Reshaping a small helical binder for an archaeal metal-dependent regulator

The target is a metal-dependent transcriptional regulator from Thermoprotei, possibly a single domain of it. The site is mostly helical, with a hydrophobic patch bordered by polar and charged side chains.

Target sequence: MEGKASNKVSKRAFDYLLAIYIASPGGKPARLVDISEILGVSAPSAHEYLAELINQGLVAKTGRGLYSLTPAGKRILMKRIWIHGVLEEMLVRIFKIEIDSACSIASQIDLEVEEENAEKICSMLGHPRKCPHGYIIPHTGESITDHAELEHSKPCIKILRKIGH

Starting minibinder: NKVLKLMDKAMKSGSKKDIEKAVIEGFKEIEKARSKKDKLKELENLLEFLIETMKEMKDSKEIRKFARLIFRLLSLVPEAYKKQ

The predicted pose of the binder on its target:
Amino acid sequence: MEGKASNKVSKRAFDYLLAIYIASPGGKPARLVDISEILGVSAPSAHEYLAELINQGLVAKTGRGLYSLTPAGKRILMKRIWIHGVLEEMLVRIFKIEIDSACSIASQIDLEVEEENAEKICSMLGHPRKCPHGYIIPHTGESITDHAELEHSKPCIKILRKIGH
Amino acid sequence: NKVLKLMDKAMKSGSKKDIEKAVIEGFKEIEKARSKKDKLKELENLLEFLIETMKEMKDSKEIRKFARLIFRLLSLVPEAYKKQ
């Protein structure tokens, strides 16, 4: 069944969703130049791939060089941030793994984790609201709406991108 | 502990055969554990081994395979916390 395979978000797609979210202060549309700078890619390369994400329904173009996450894109992003935070918290709390190592390990596996298993882990941990680094773990239907909280999320997101390469 | 010795051998040799044997026996030890404390200890031992082994890998396909093993291991943790 193609549906199960099509529910996964590639590492490249995930990085773009993250970059858009980071580049959207106050919920404003993200600028192409800021997206490309965050990702460390050329603006033409970012422009081309953003068109693919628009075609997939994850990103919307809201003006010339302006992009926003669709509700579907935001849900996928928040879900992966949730999975990452839950895994990081388990590795630190249960297994006493050093925080930066736990983030590194969680980053390598979070895109492979099924929601059902992440929920079992989350429930076991008591639905933690913050990861060991202090970043928000957005539960179902939640999002990171405070830009101060977003600034605290940047190191974790960069570690995700770095290890994925 | 025989599994710990297998893990030490695999870490020193780096051979695929030794690593696979250590992984298989590590999972068996988790299944054999009768208490929450013992099961979590065996989970810790195998997790440490998988992490240290993966750090030495350069092949992206092997890294992904080991990431799947780590996930499989972590998915057992909620079960180990059942029946407190």

All structures and outcomes here are computed, with no binding measurements behind them.

The binder has 84 residues, so every higher number below belongs to the target. At the start, the binder's third helix lies against target Phe95, Ile105 and Gln108, while its fourth covers a surface that includes Met90, Val113, Ile121 and Met124. Each mutant is made from the running best and compared with it.

The first mutant is Glu42Lys/Leu43Ile/Leu74Met/Lys82Glu. Binder Leu43 touches target Phe95, Leu74 touches Met90, Leu91 and Phe95, and the charged residues have no lasting contacts. In the prediction, this set seems to help binding greatly. Ile43 stays on Phe95, while Met74 trades it for Leu87, and binder Ile63 and Ala67 settle against Gln108. Flexible methionine may fit the patch better than branched leucine, though no mutation is tested alone. This becomes the running best.

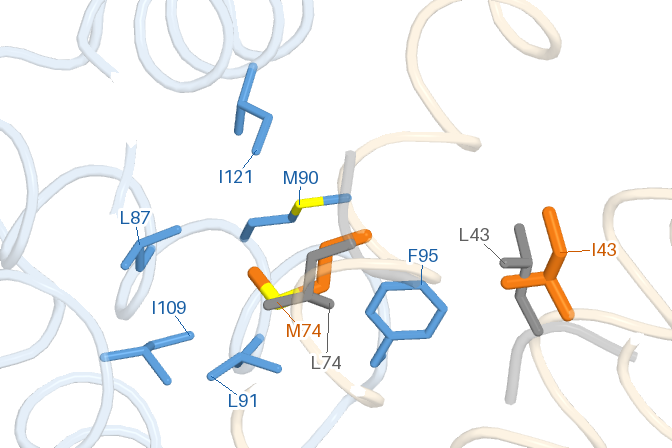
Leu74Met and Leu43Ile near target Leu87, Met90, Leu91 and Phe95, with old side chains gray, new ones orange and target residues blue. These views use one predicted model apiece and draw its polar contacts as dashes; the text counts only contacts that most of the models share.

Arg64Lys/Ser75Leu changes the fourth helix, where Arg64 only grazes target Gln108 and Glu112 and Ser75 has no stable partner. With the pair applied, predicted binding is enhanced. Lys64 hydrogen-bonds to the Gln108 backbone and forms a salt bridge with Glu112, while Leu75 covers Asn117 and Ile121. The polar links, the added hydrophobic cover or both could be responsible. Both mutations carry forward.

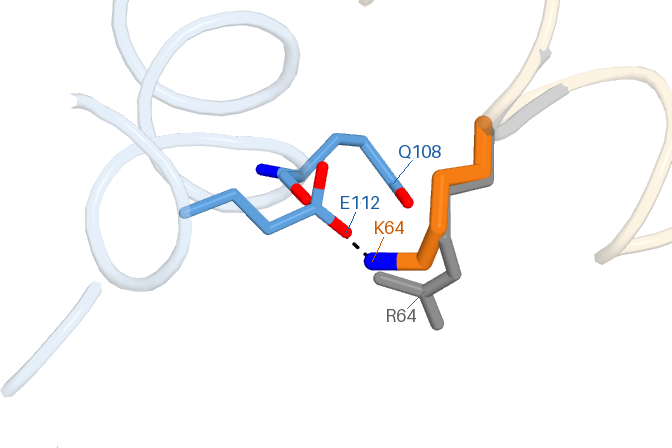
Arg64Lys beside target Gln108 and Glu112.

In Glu44Phe/Leu47Ile/Arg68Lys/Leu75Gln, the outgoing Glu44 touches target Phe95, Leu47 touches Phe95 and Ile97, Arg68 pairs with Glu112, and Leu75 covers Asn117 and Ile121. The combination makes modelled binding much weaker. Phe44 and Lys68 keep the old partners, but Ile47 loses Ile97, and Gln75 hydrogen-bonds to Asn117 while leaving Ile121. A polar amide may be a poor substitute for leucine there.

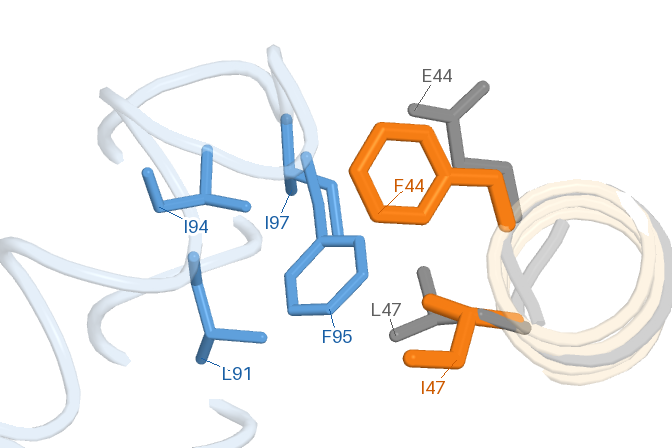
Leu47Ile and Glu44Phe near target Leu91, Ile94, Phe95 and Ile97.

Ile51Thr/Leu75Tyr replaces that same leucine along with Ile51, which rests on target Ile97 and Ile105. Put simply, this binder is predicted to stick far less tightly. Thr51 hardly reaches either isoleucine, and Tyr75 hydrogen-bonds to Asn117 and Lys120 but misses Ile121. The new bonds apparently cannot repay the lost hydrophobic contact.

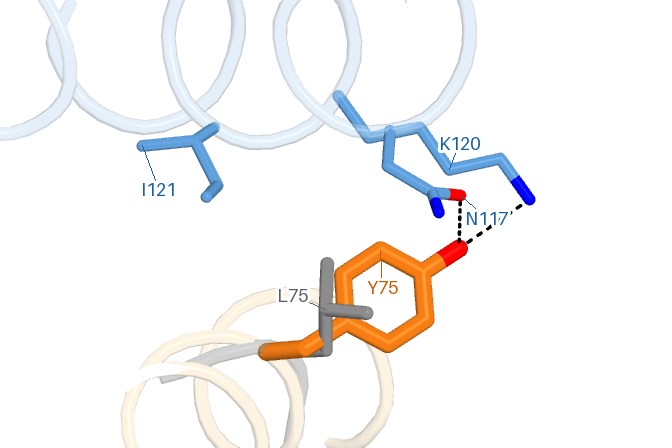
Leu75Tyr with target Asn117, Lys120 and Ile121.

Glu44Ser/Ile51Tyr alters the third helix's contacts with target Phe95 (from Glu44) and with Ile97 and Ile105 (from Ile51). After these mutations, the binder is expected to bind about as before. Ser44 still meets Phe95, and Tyr51 keeps both isoleucines while hydrogen-bonding to Ser101. Position 51 seems to have room for a ring, but the running best stays.

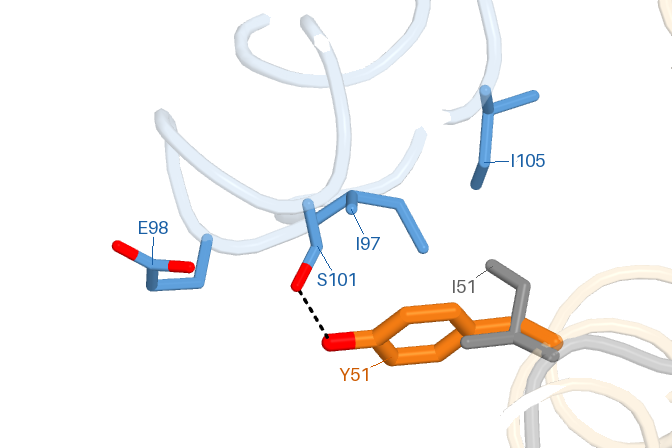
Ile51Tyr among target Ile97, Glu98, Ser101 and Ile105.

Leu47Val/Ile51Leu changes neighbors that share target Ile97, with Leu47 also on Phe95 and Ile51 on Ile105. With both present, the binder's computed grip holds about steady. Val47 retains only Phe95, while Leu51 keeps both isoleucines, probably preserving enough hydrophobic cover. Neither mutation is kept.

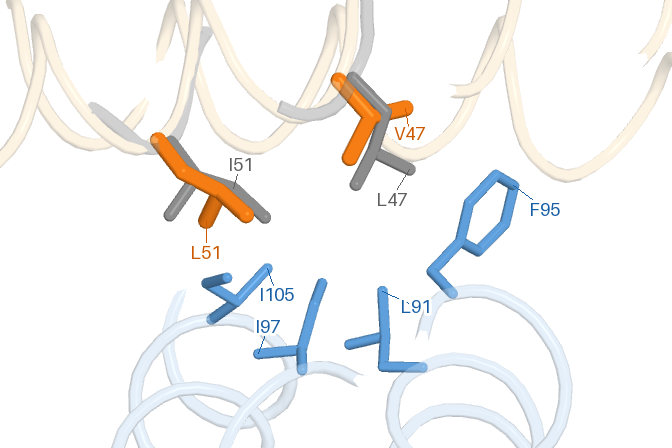
Leu47Val and Ile51Leu near target Leu91, Phe95, Ile97 and Ile105.

Pro78Val/Tyr81Trp sits near the end of the fourth helix, where Pro78 meets target Lys120, Ile121 and Met124, and Tyr81 meets Met124. The prediction is that this pair helps binding. The new residues keep the same partners. Elsewhere, binder Ile70, Leu73 and Met74 gain Phe95 as the third helix gives up some contacts. Replacing proline restores a backbone hydrogen-bond donor and may steady the helix, while tryptophan offers a broader face; either could contribute. This is the new running best.

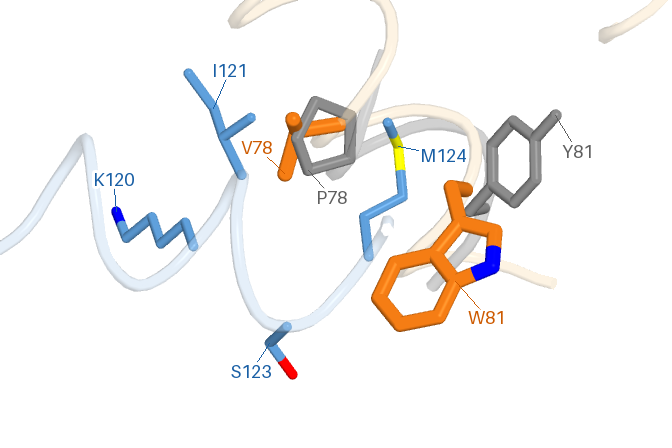
Pro78Val and Tyr81Trp beside target Lys120, Ile121, Ser123 and Met124.

Leu47Arg/Ile70Val replaces residues that both lean on target Phe95, with Ile70 also reaching Ile105. With these applied, modelled binding is sharply reduced. Neither new side chain holds a contact, and the binder sits differently on the target. A charge at the hydrophobic patch and a shorter side chain nearby could each undermine the fit.

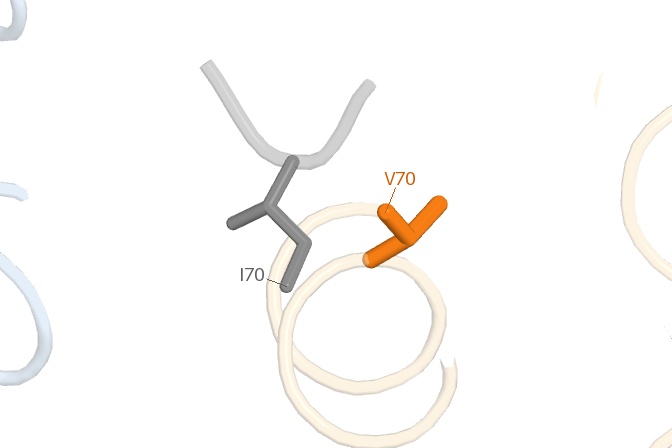
Ile70Val, with the old binder overlaid on the new pose and no target residue near enough to draw.

Next is Ile63Met/Phe71Arg. Binder Ile63 touches target Gln108, and Phe71 nestles among Leu87, Ile109, Val113 and Asn117. The pair makes predicted binding weaker. Met63 leaves Gln108, and Arg71 keeps only Ile109 and Val113. A charged side chain probably fills this largely nonpolar hollow less well than a ring.

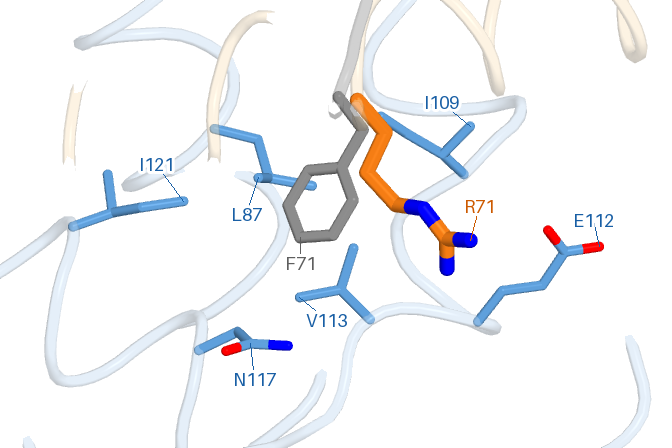
Phe71Arg amid target Leu87, Ile109, Val113 and Asn117.

Ala67Leu/Val78Trp enlarges Ala67, which lies against target Gln108, and Val78, which meets Lys120, Ile121 and Met124. In short, the binder is expected to stick much less tightly. Leu67 adds Ile109, and Trp78 hydrogen-bonds to the Lys120 backbone but loses Ile121. Binder Ile70 and Leu73 also leave Phe95, suggesting that the added bulk disturbs how the helix sits.

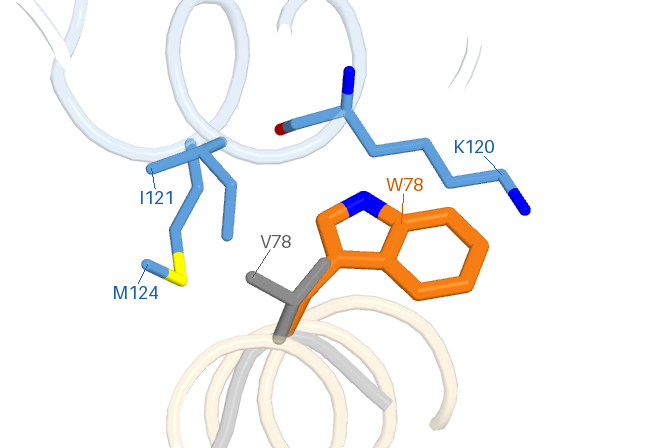
Val78Trp with target Lys120, Ile121 and Met124.

In Lys36Ala/Ile51Val, the original lysine has no regular partner, and Ile51 now touches just target Ile97. After the change, predicted binding is much as before. Ala36 likewise makes no lasting contact, and Val51 switches to Ile105. Binder Leu47 picks up Ile97, so the contacts seem to redistribute without net benefit. The running best is unchanged.

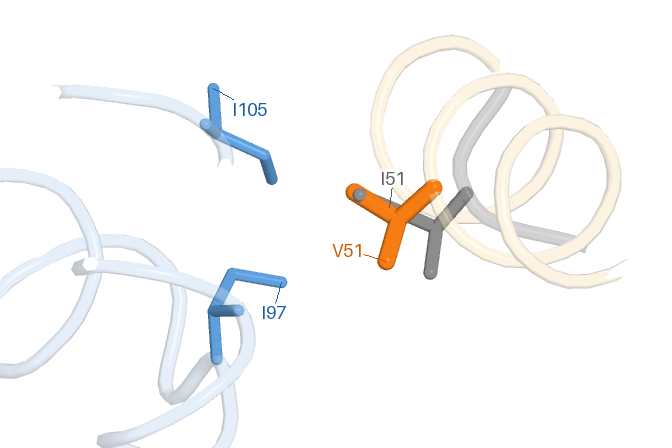
Ile51Val beside target Ile97 and Ile105.

Lys64Ala/Val78Met replaces the lysine bonded to the backbone of target Gln108 and the valine against Lys120, Ile121 and Met124. With both present, the modelled hold loosens. Ala64 merely brushes Gln108, and although Met78 keeps valine's partners, binder Leu75 loses Ile121. The missing hydrogen bond or crowding by the longer methionine could explain it.

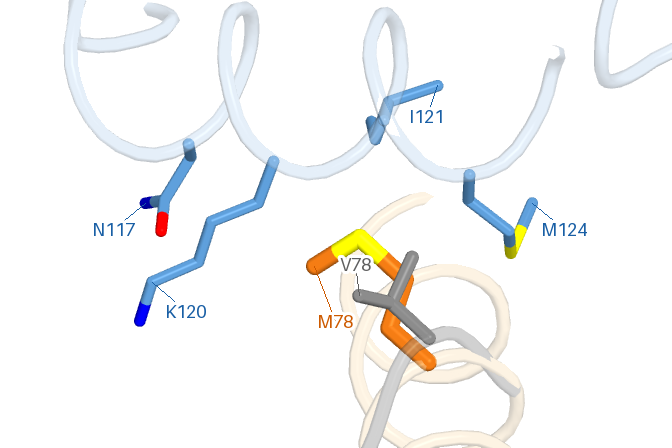
Val78Met near target Asn117, Lys120, Ile121 and Met124.

Leu47Val/Trp81Tyr changes residues resting on target Phe95 and Met124, respectively. As computed, the pair seems to hurt binding. The binder adopts another placement, in which Val47 has no settled contact and Tyr81 hydrogen-bonds to the Phe95 backbone. Val47 was tolerated earlier, which hints that tryptophan matters, though the surrounding sequence was different then.

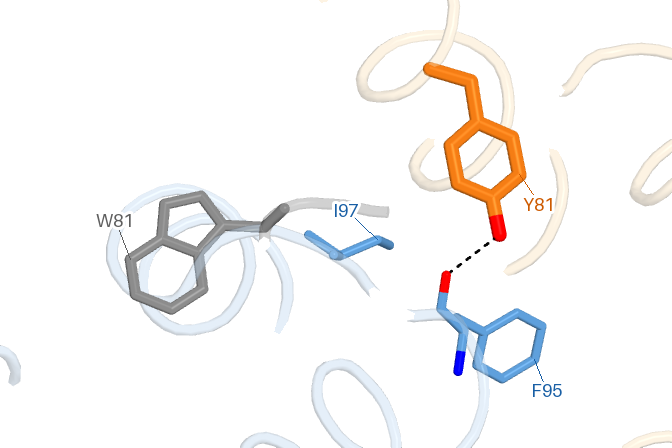
Trp81Tyr near target Phe95 and Ile97, with the old binder overlaid on the new pose.

Ile63Leu/Arg68Asn/Phe71Asn/Met74Ile runs along the fourth helix. Ile63 touches target Gln108, Arg68 pairs with Glu112, Phe71 fills its hollow, and Met74 spans Leu87, Met90, Leu91 and Phe95. With all four applied, predicted binding is greatly reduced. The binder shifts, and positions 63 and 68 disengage. Asn71 hydrogen-bonds to Asn117 and the backbones of Glu112 and Glu114, while Ile74 touches Met90 and Ile121. Losing the salt bridge and hydrophobic contacts probably outweighs these bonds.

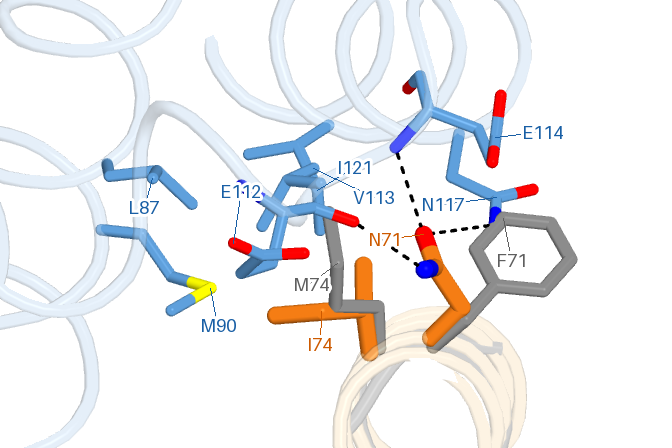
Phe71Asn and Met74Ile near target Met90, Glu112, Glu114, Asn117 and Ile121, with the old binder overlaid on the new pose.

In Leu47Met/Met54Leu/Ala67Val/Phe71Met, the outgoing Leu47 touches target Phe95, Met54 skims Ile105, Ala67 meets Gln108, and Phe71 occupies the hollow by Leu87 and Ile109. The set makes computed binding weaker. Met47 keeps Phe95, Leu54 remains marginal, and Val67 moves to Ile109. Met71 gains Ile121 but loses Leu87 and Ile109. The polar links from binder Lys64 and Arg68 also disappear, so the cost may be spread along the helix.

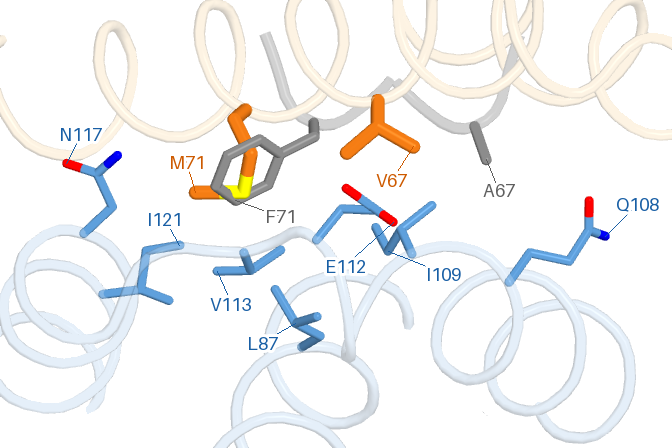
Phe71Met and Ala67Val among target Leu87, Gln108, Ile109, Val113, Asn117 and Ile121.

Lys64Ile/Leu75Phe swaps the lysine bonded to target Gln108 and the leucine over Asn117 and Ile121. Put simply, the binder is predicted to stick less tightly. Ile64 cannot form the side-chain hydrogen bond, and Phe75 meets Asn117 and Lys120 but misses Ile121. As with tyrosine, a ring at 75 may be the wrong shape.

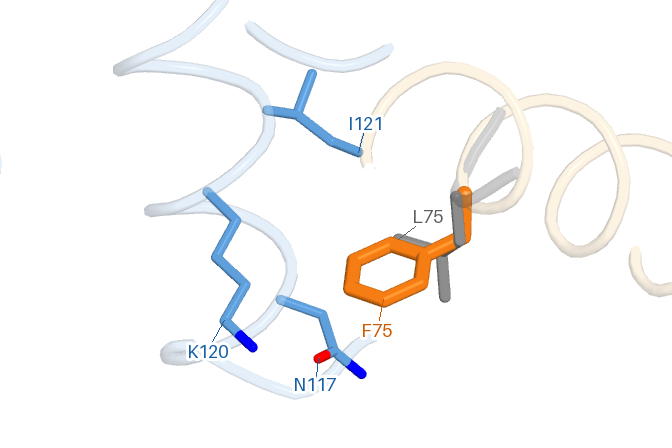
Leu75Phe beside target Asn117, Lys120 and Ile121.

Lys64Ser/Ala67Tyr/Met74Val/Glu82Gln changes the lysine and alanine at target Gln108, the methionine spanning Leu87, Met90, Leu91 and Phe95, and a glutamate that grazes Lys120. After these mutations, the binder is expected to bind far more loosely. It shifts, with Tyr67 against Ile105 and Gln108 and Gln82 against Lys120. Ser64 disengages and Val74 keeps only Met90. Shorter reach at 64 and 74 and extra bulk at 67 are all plausible causes.

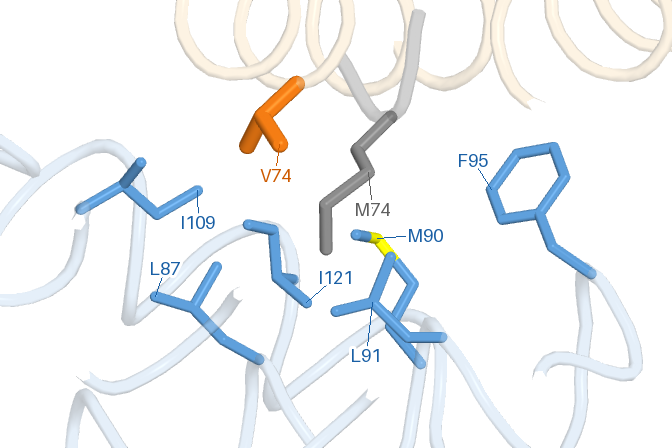
Met74Val near target Leu87, Met90, Leu91 and Phe95.

The best design overall is the one reached with Pro78Val/Tyr81Trp, which also carries Glu42Lys/Leu43Ile/Leu74Met/Lys82Glu and Arg64Lys/Ser75Leu. It is predicted to bind far better than the start, and its interface is modelled with confidence.

Final sequence: NKVLKLMDKAMKSGSKKDIEKAVIEGFKEIEKARSKKDKLKKIENLLEFLIETMKEMKDSKEIKKFARLIFRLMLLVVEAWEKQ

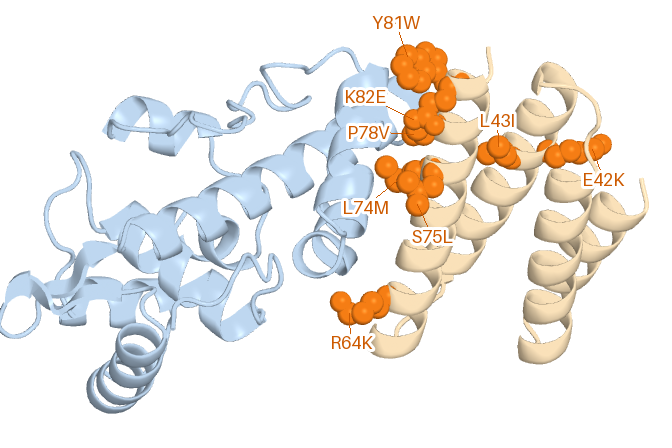
The final complex, with the target pale blue, the binder pale orange and side chains that differ from the start as orange spheres.

For this target, the predictions favor an interface carried mainly by the hydrophobic face of the binder's fourth helix. Phe71 fills the hollow by target Leu87, Ile109 and Val113, and flexible Met74 reaches Leu87, Met90 and Leu91. Binder Leu47, Ile70, Leu73, Met74 and Val77 surround target Phe95. Modest aliphatic residues, Leu75 and Val78, cover target Ile121, and broad Trp81 rests on Met124. At the polar edge, the favored arrangement is Lys64 bonded to the target's Gln108 backbone, Arg68 paired with Glu112, and a small residue at 67. Position 51 is more forgiving, accepting leucine, valine or tyrosine.

Because the mutations come in groups, these preferences remain inferences. The predictions argue against charged or polar residues at 47 and 71, extra bulk at 67 and 78, shorter side chains at 64 and 74, and rings or glutamine at 75. Above all, they discourage gaining a hydrogen bond at the price of hydrophobic contact.